The target was a DUF4145 domain-containing protein from Sphingomonadales, possibly represented here by a single domain. Its site was largely helical, with a nonpolar patch flanked by charged side chains and loops. The binder was a 93-residue miniprotein. Every structure and every effect on binding described here was computed, and none was measured.

Target sequence: MEDPALFNGIVYGLSRCPQCGVAKPLISAVVKPAKHFADSFYTYWQFTAECSKCRRHTLFYGHTDGSDPEAENVKISETYPELPTVAEDLPERAKRFLQQAFESKHAPDGVVMLAASAIDAMLKDKGYKEGALYSRIEKAAVDGTLTEQMRDWAHEIRLNANEPRHADDDFDGYSSAEATQVIEFANALGEYLFVLPARVLKWKSKTTADEL

Starting binder sequence: DDDDLDELLDNLDLFDLMEVLAEFYKEKGGDFDDDDYREMAKAYLRRFDAPYDPDDDEVVEKLEKRFKALEKAELDFFGDPESLQKFFADLLQ

Structure prediction before any mutation:
């Protein structure tokens, strides 16, 4: 919720590193911000900053007002690479779970749990509320809400996310690769179930208005 | 039958495990004893209409261990029981 800013060479208000996804990263400016442009109200700056964990650089753009000519407190407006955003058309619960998953890429177990919860929330929003997740996925496929390929993918993710190697004492946890697969599927499912249909409805509404 | 139960136990469903755990958190708020985990295991099996012998400790004990491990992983991730309980409330709608 905090707006990101550069303050005395350190980036604050950035929930995760845009390169590696680590939460609450220490990100330090590599050089002083370079002035890019100024207008009557603001000076606009550009700079790169390094994440202490992955050592990769992220490009930032921002501005200062007339009270900060040395760029000591730059309000950041653009970040490259861009942080992934959760599609606005998703159901609110699925949106919250996916957002938390993106913020937690450094913790694979959390990502898998959150992405699975997002998938569940998506199916419930489509009316598949009864029974185990397996049965709800099957019903959605029979109804044509999921394609056969999406059904197979959902089952693979459901089962793969569920495979601890040692059942005795400790849960071994999920790998970063497994977490990546689950969150990528959850995003793809959200695009298919919610984003694409919203685009189609918008197009149909525009076409209908033109014909009236 | 026996092949269906074995396959179920080899392919545990994370979301169904989480939902059972969340329901128990809703009712008791945590601080589970061994009887609670045993009841979670039975609740999981009932979600699949799995035939099981309630006296077969091996089947139930495998699930008890999984619920304990899941709870530990969730507490480690969320950091405290109040944050976990908030997540579970959101999960259950």
């Amino acid at each position: 919720m905090e707006d990101p800013a550069l303050f005395n060479g350190i980036v604050y208000g950035l929930s995760r590193c845009p390169q590696c996804g680590v939460a609450k990263p220490l990100i330090s400016a590599v050089v002083k911000p370079a002035k890019h442009f100024a207008d009557s109200f603001y000076t606009y700056w550009q700079f790169t900053a390094e994440c202490s964990k992955c050592r990769r650089h992220t490009l930032f753009y921002g501005h200062t007002d007339g009270s900060d000519p040395e760029a000591e407190n730059v309000k950041i407006s653009e970040t490259y690479p861009e942080l992934p955003t959760v599609a606005e058309d998703l159901p609110e619960r699925a949106k919250r779970f996916l957002q938390q998953a993106f913020e937690s890429k450094h913790a694979p177990d959390g990502v898998v749990m959150l992405a699975a919860s997002a998938i569940d929330a998506m199916l419930k929003d489509k009316g598949y509320k009864e029974g185990a997740l397996y049965s709800r996925i099957e019903k959605a496929a029979v109804d044509g809400t999921l394609t056969e390929q999406m059904r197979d993918w959902a089952h693979e993710i459901r089962l793969n996310a569920n495979e601890p190697r040692h059942a005795d004492d400790d849960f071994d946890g999920y790998s970063s690769a497994e977490a990546t697969q689950v969150i990528e599927f959850a995003n793809a499912l959200g695009e298919y179930l919610f984003v694409l249909p919203a685009r189609v409805l918008k197009w149909k509404s525009k076409t209908t208005a033109d014909e009236l | 039958d026996d092949d269906d139960l074995d396959e179920l136990l080899d392919n545990l469903d994370l979301f169904d495990l989480m939902e059972v755990l969340a329901e128990f958190y809703k009712e008791k708020g945590g601080d589970f004893d061994d009887d609670d985990y045993r009841e979670m295991a039975k609740a999981y099996l009932r979600r699949f209409d799995a035939p099981y012998d309630p006296d077969d400790d091996e089947v139930v004990e495998k699930l008890e261990k999984r619920f304990k491990a899941l709870e530990k992983a969730e507490l480690d991730f969320f950091g405290d029981p109040e944050s976990l309980q908030k997540f579970f409330a959101d999960l259950l709608q």

In the starting model, binder Leu14, Met18, Phe77 and Phe87 covered the nonpolar patch, which included target Phe97, Val112, Met113 and Leu114. Around it, binder Asp13, Glu19 and Asp90 formed salt bridges with target Arg158, Lys124 and Arg96, respectively. Each candidate carried one or more binder substitutions and was compared with the current lead, initially the starting design.

## Candidate 1: Ala69Phe

Ala69, in the binder's fourth helix, only grazed target Phe171. Replacing it with phenylalanine gave a poorer predicted binder, which was set aside. No reliable pose emerged, so the new contacts were unknown. There may have been too little room for a ring beside the target's Phe171 loop.

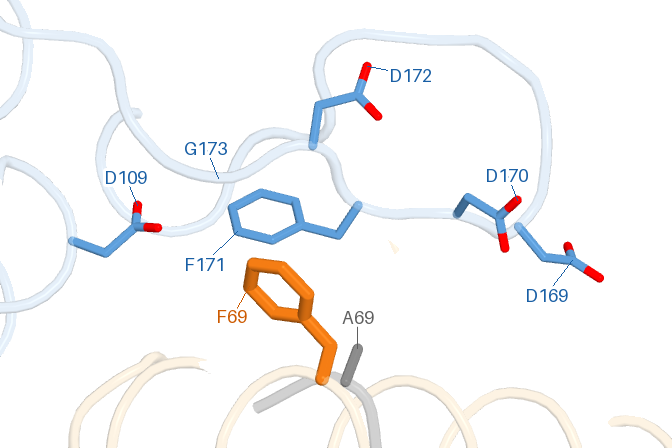
Ala69Phe near target Asp109 and the Asp169–Gly173 stretch, with the old side chain gray, the new one orange and target residues blue, as in all close-ups. Dashes in these pictures mark polar contacts in a single prediction; the description keeps to bonds found in a majority of the models.

## Candidate 2: Phe48Val

Phe48, in the binder's third helix, rested on target Ala132. Valine left predicted binding about the same, and the lead was kept. The shorter side chain scarcely reached Ala132. Binder Arg47 gained a hydrogen bond to the target Gly131 backbone, while binder Phe15 lost contact with target Asp120. Either the ring contributed little or these changes offset one another.

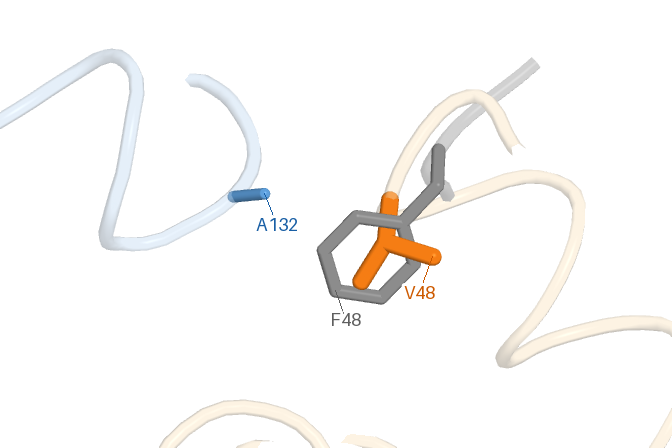
Phe48Val beside target Ala132.

## Candidate 3: Leu14Ile and Phe87Tyr

Binder Leu14, in the second helix, contacted target Val112, Met113 and Tyr174, and its backbone hydrogen-bonded to Asn162. Binder Phe87, in the fifth helix, lay against target Phe97 and Leu114. The pair of substitutions made no appreciable difference to predicted binding and was not adopted.

Ile14 kept the backbone bond but packed on target Ala161 and Asn162 instead. Tyr87 preserved the ring's contacts and added a hydrogen bond to target Ser117, while binder Asn11, Arg66 and Leu91 each lost packing. A gain at one position could have masked a loss at the other.

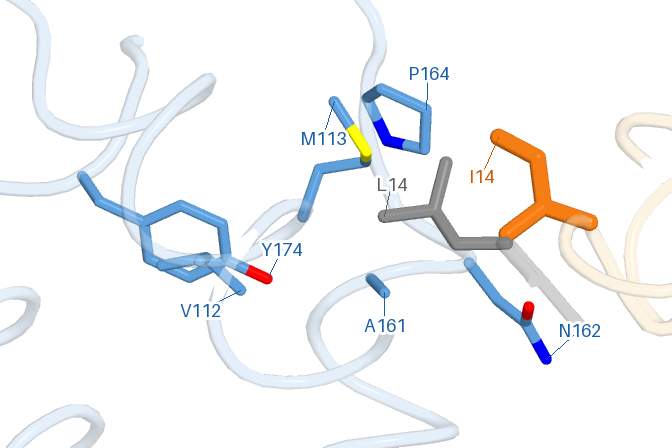
Leu14Ile among target Val112, Met113, Ala161, Asn162 and Tyr174.

## Candidate 4: Arg66Lys

Arg66, in the binder's fourth helix, leaned on target Phe171. With lysine there, the predicted stability of the complex was essentially unchanged, and the lead stood. Lys66 retained the positive charge but left Phe171 and only brushed target His166, suggesting that the arginine's packing was dispensable.

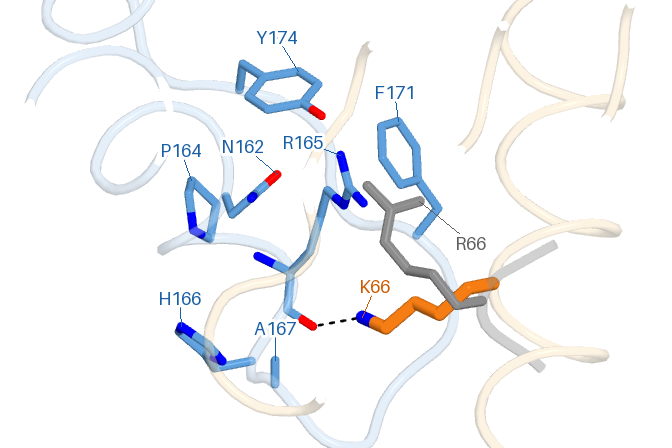
Arg66Lys near target His166, Phe171 and Tyr174.

## Candidate 5: Asp13Trp and Ala73Ile

Asp13, in the loop before the binder's second helix, packed and formed a salt bridge with target Arg158. Ala73, in the fourth helix, had no consistent target contact. This candidate was a better predicted binder and became the current lead.

The pose shifted, and Ile73 packed against target Asp109, Phe171 and Gly173. Trp13 gave up the salt bridge without finding a steady partner, and binder Asn11 and Leu91 lost packing on target Leu159 and Ser117, respectively. The larger nonpolar side chain at 73 plausibly filled a gap, but neither substitution was tested alone.

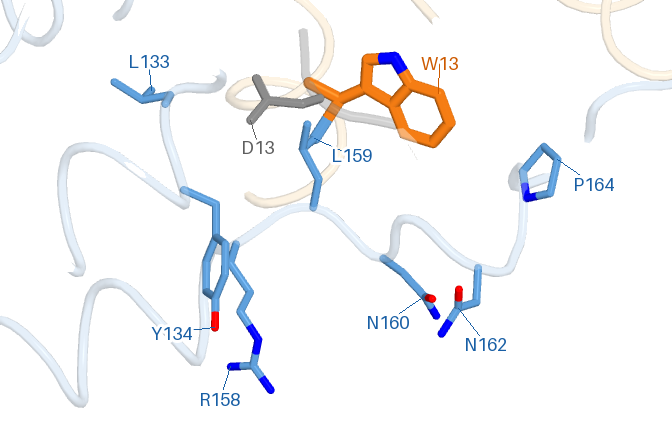
Asp13Trp near target Leu133, Tyr134, Arg158 and Leu159.

## Candidate 6: Phe15Tyr and Phe48Pro

In the new lead, Phe15 of the binder's second helix lay on target Ala116, Ser117 and Asp120, and Phe48 covered target Gly131 and Ala132. Together, the substitutions were predicted to destabilize the complex severely, and both were discarded.

In a shifted pose, Tyr15 kept those contacts, reached target Leu133 and hydrogen-bonded to Asp120. Pro48 had no persistent partner, and binder Gln93 came away from target Arg93. Proline lacks a backbone amide hydrogen and may have distorted the third helix, although a cost from the tyrosine could not be excluded.

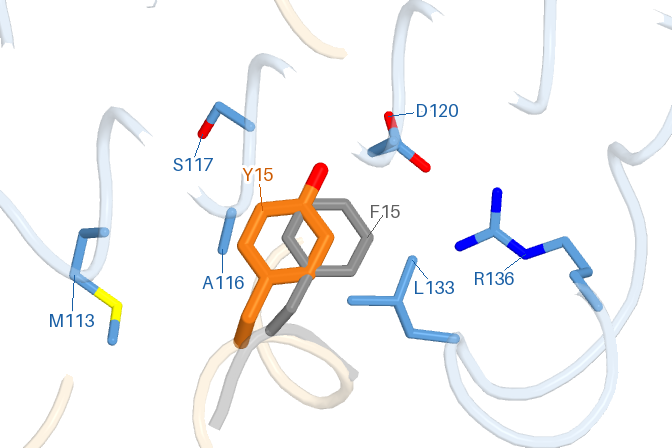
Phe15Tyr beside target Ala116, Ser117, Asp120 and Leu133.

## Candidate 7: Tyr44Phe

Tyr44, in the binder's third helix, did not consistently touch the target. Removing its hydroxyl had little effect on predicted binding, so the lead was retained. Phe44 likewise stayed out of the interface, which probably explains the tolerance. Binder Leu91 regained contact with target Ser117, to no evident benefit.

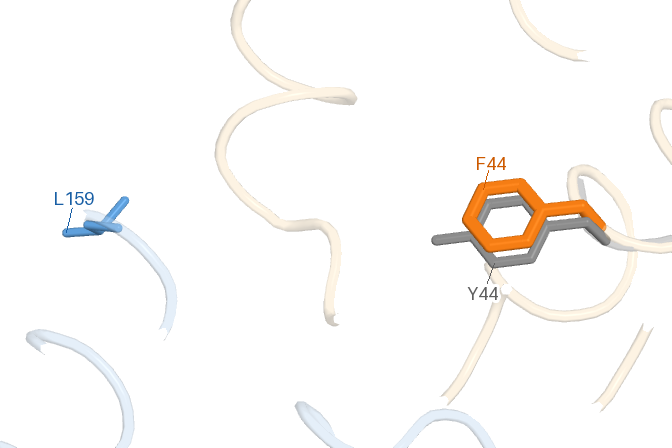
Tyr44Phe with target Leu159.

## Candidate 8: Phe15Lys

Here the binder ring that lay across target Ala116, Ser117 and Asp120 was exchanged for lysine. The result was a much poorer predicted binder, and it was dropped. The complex could not be modelled with confidence. Although lysine might have paired with Asp120, it removed a broad nonpolar face and probably placed a charge near target Lys124 and Arg136.

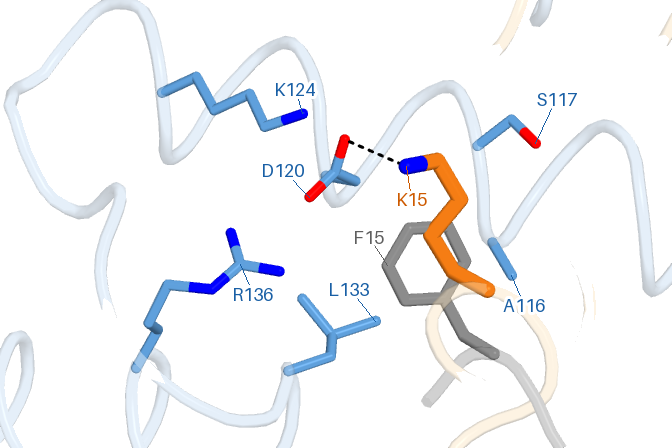
Phe15Lys among target Ala116, Ser117, Asp120, Lys124 and Arg136.

## Candidate 9: Leu91Ser and Gln93Glu

Leu91, in the binder's fifth helix, hydrogen-bonded through its backbone to target Arg93, and the binder's terminal Gln93 packed on the same arginine. The substitutions were predicted to destabilize the complex and were not carried forward.

Ser91 kept the backbone bond, but Glu93 made only glancing contact with the arginine despite its opposite charge. Binder Asp90 lost its salt bridge to target Arg96, and binder Phe77 lost contact with target Met113. The more polar end of the chain may have seated less well, through either substitution or both.

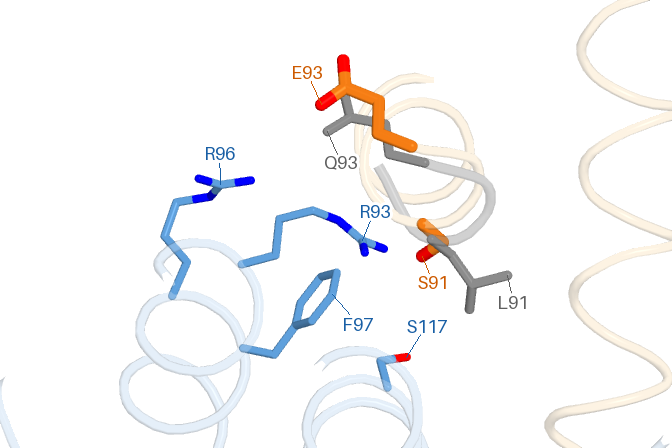
Leu91Ser and Gln93Glu near target Arg93, Arg96, Phe97 and Ser117.

## Candidate 10: Phe87Met

The ring of binder Phe87 sat against target Phe97 and Leu114. Methionine made a poorer predicted binder, leaving the lead in place. Met87 touched Phe97, Leu114 and Ser117 only lightly, and binder Phe77 again lost target Met113. A flexible nonpolar chain apparently could not cover this surface as a flat ring did.

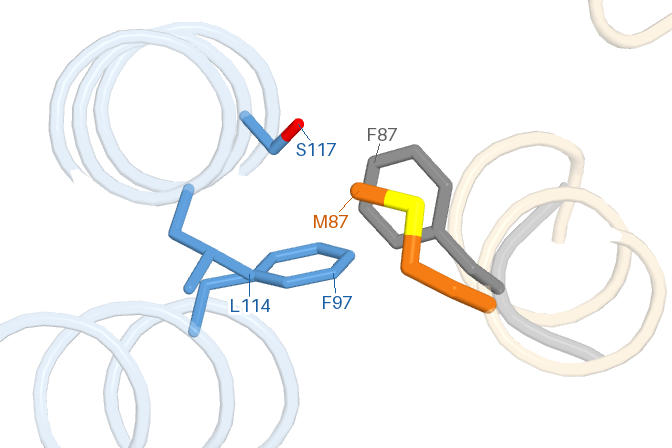
Phe87Met beside target Phe97, Leu114 and Ser117.

## Candidate 11: Phe87Ser

The same ring, with its contacts to target Phe97 and Leu114, was next replaced by serine. This substitution was predicted to destabilize the complex greatly and was rejected. No dependable pose was found. The results at 87 suggested a need for nonpolar bulk, which methionine partly supplied and the small, polar serine did not.

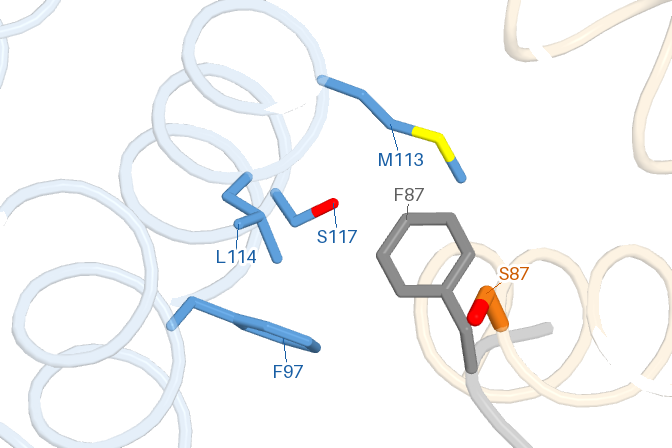
Phe87Ser near target Phe97, Met113, Leu114 and Ser117.

## Candidate 12: Asp90Gly

Asp90, in the binder's fifth helix, formed a salt bridge with target Arg96, packed on Phe97 and made a backbone hydrogen bond to Arg93. The glycine variant was a poorer predicted binder and was not kept. Gly90 retained only a faint contact with target Arg93, while binder Ala69 and Gln93 lost their packing. Losing the charge pair probably mattered, and glycine may also have loosened the helix.

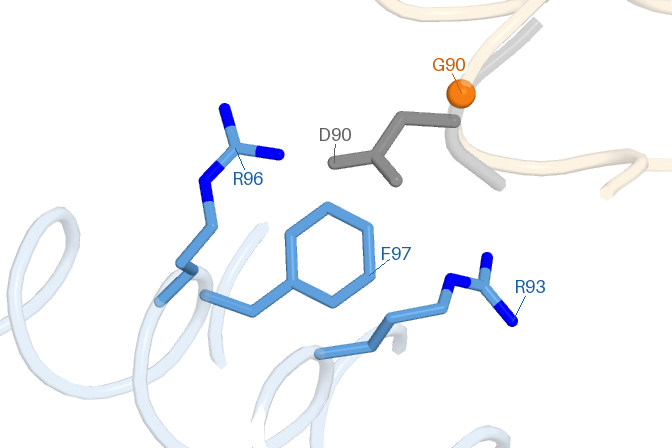
Asp90Gly beside target Arg93, Arg96 and Phe97.

## Candidate 13: Phe48Trp

Binder Phe48, which lay over target Gly131 and Ala132, was enlarged to tryptophan. Predicted binding was comparable, and the lead did not change. Trp48 packed on Ala132 alone. Since valine had also been tolerated, this position appeared fairly indifferent to side-chain size.

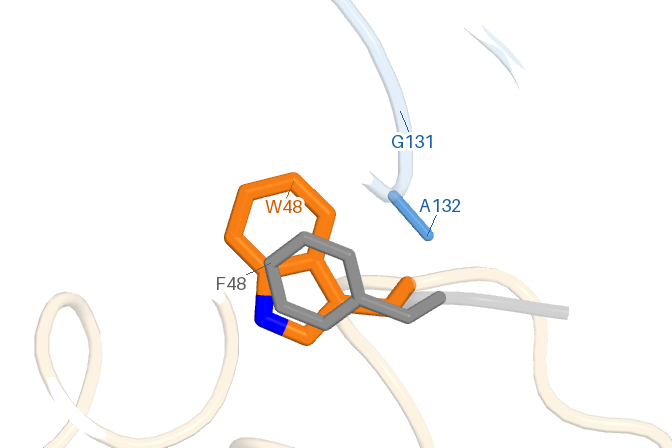
Phe48Trp beside target Gly131 and Ala132.

## Candidate 14: Pro51Trp

Pro51, in the loop after the binder's third helix, had no regular contact with the target. Tryptophan there produced a far poorer predicted binder, which was abandoned. With no trustworthy pose, contacts could not explain the loss. Proline may have held the loop in shape, or the bulky indole may have crowded its surroundings.

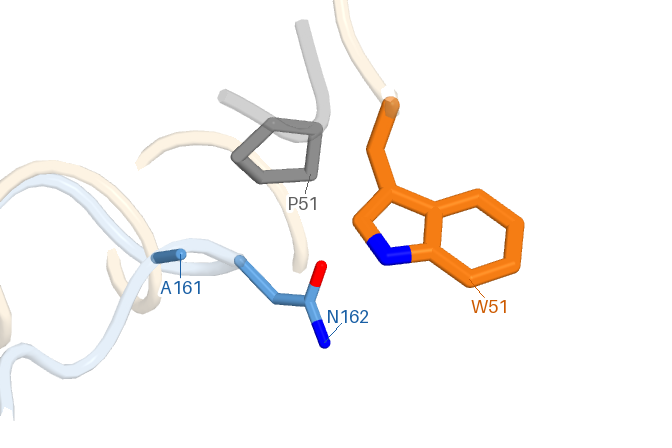
Pro51Trp, laid onto the earlier design's pose, near target Ala161 and Asn162.

## Candidate 15: Phe77Ser

Phe77, in the binder's fourth helix, nestled among target Ser104, Ala107, Gly110, Met113 and Leu114. Serine was predicted to destabilize the complex, so phenylalanine stayed. The pose moved, and Ser77 hydrogen-bonded to the target Gly110 backbone. That bond apparently could not make up for vacating a largely nonpolar hollow.

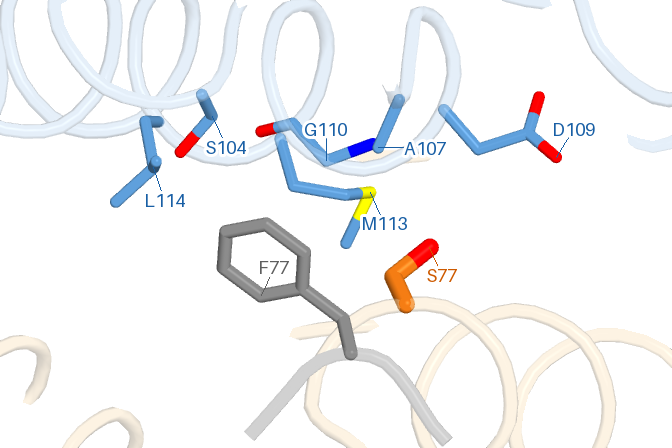
Phe77Ser among target Ser104, Ala107, Gly110, Met113 and Leu114.

## Candidate 16: Arg66Glu and Gln93Asp

Binder Arg66 contacted target Phe171, and binder Gln93 contacted target Arg93. Making both acidic gave a much poorer predicted binder, and neither substitution was retained.

The binder repositioned, with Glu66 forming a salt bridge to target Arg165 and Asp93 left without a steady partner. Binder Leu70 picked up target Met113, but Phe77 lost it, and binder Ala69 left target Phe171. The new charge pair may have favored a less well-packed pose, though the substitutions' effects could not be separated.

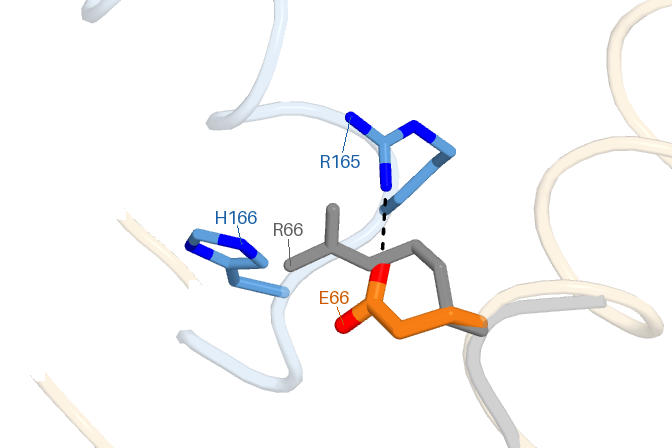
Arg66Glu near target Arg165 and His166, with the old binder laid onto the new pose.

## Candidate 17: Asp10Asn

Asp10, in the binder's first helix, made only marginal contact with target Leu159. Asparagine was predicted to stabilize the complex, and this candidate became the current lead. Asn10 had no consistent target contact, although binder Arg66 gained packing on target Ala161. The contacts offered no clear explanation; removing a negative charge from this very acidic segment may have eased repulsion within the binder.

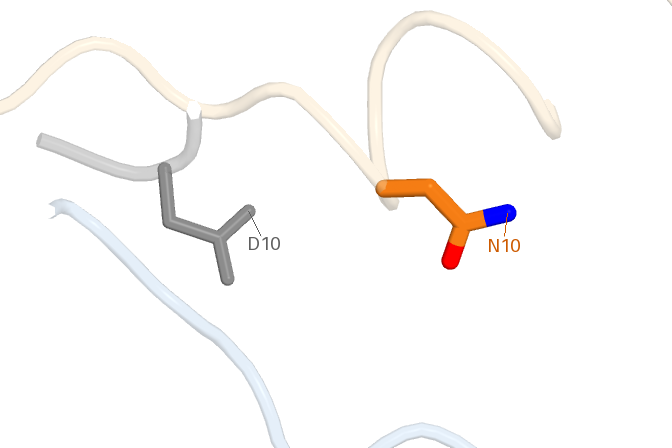
Asp10Asn, with the old binder laid onto the new pose and no target residue close enough to be drawn.

## Candidate 18: Glu74Ala

Glu74, in the binder's fourth helix, packed against target Met113. The alanine variant was a better predicted binder and took over as the current lead. Ala74 still touched Met113. It probably spared the cost of stripping water from a carboxylate beside a nonpolar residue, and alanine also favors helices.

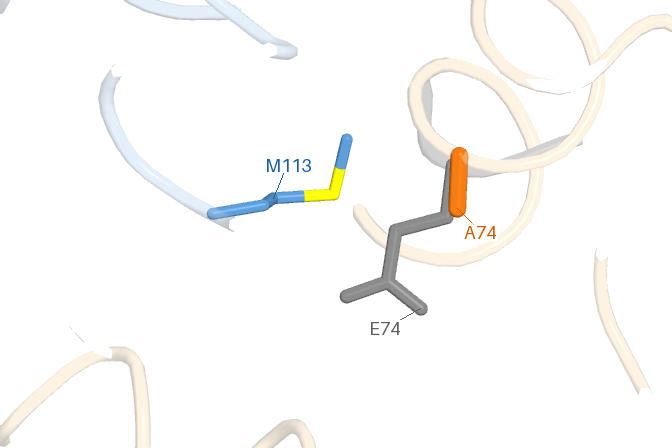
Glu74Ala beside target Met113.

## The final design and the target's preferences

Candidate 18 was the best design overall, carrying Asp10Asn, Asp13Trp, Ala73Ile and Glu74Ala. It was a far better predicted binder than the starting design, with a confidently modelled interface. In this model, binder Trp13 had settled against target Leu133, Tyr134, Ile137 and Arg158, and Ile73 also reached target Tyr174.

Final binder sequence: DDDDLDELLNNLWLFDLMEVLAEFYKEKGGDFDDDDYREMAKAYLRRFDAPYDPDDDEVVEKLEKRFKALEKIALDFFGDPESLQKFFADLLQ

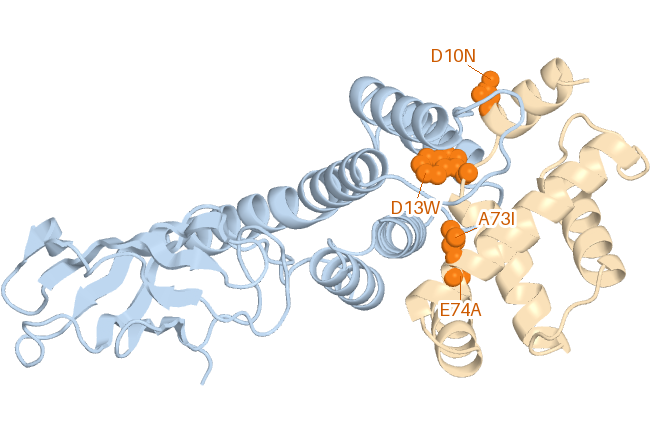
The whole final complex, with the target pale blue, the binder pale orange and the side chains that differ from the start as orange spheres.

The predictions favored aromatic rings at binder position 15, over target Ala116 and Ser117; at 77, in the hollow by Gly110 and Leu114; and at 87, against Phe97. Around target Met113, they favored a nonpolar surface, formed by binder Leu14, Met18 and a small, uncharged Ala74. Binder Asp90 supplied a useful acid facing target Arg93 and Arg96. Trp13 and Ile73 extended the packing and were favored as a pair, while Asn10 was preferred to aspartate without a direct contact. Binder positions 44, 48 and 66 tolerated some variation.

The predictions argued against lysine at binder position 15, serine at 77 or 87, methionine at 87, glycine at 90 and large rings at 51 or 69. Proline at 48 and acids at 66 or 93 were also suspect, though each was tested only alongside another substitution. Overall, the models favored preserving nonpolar packing over adding a hydrogen bond or salt bridge at its expense.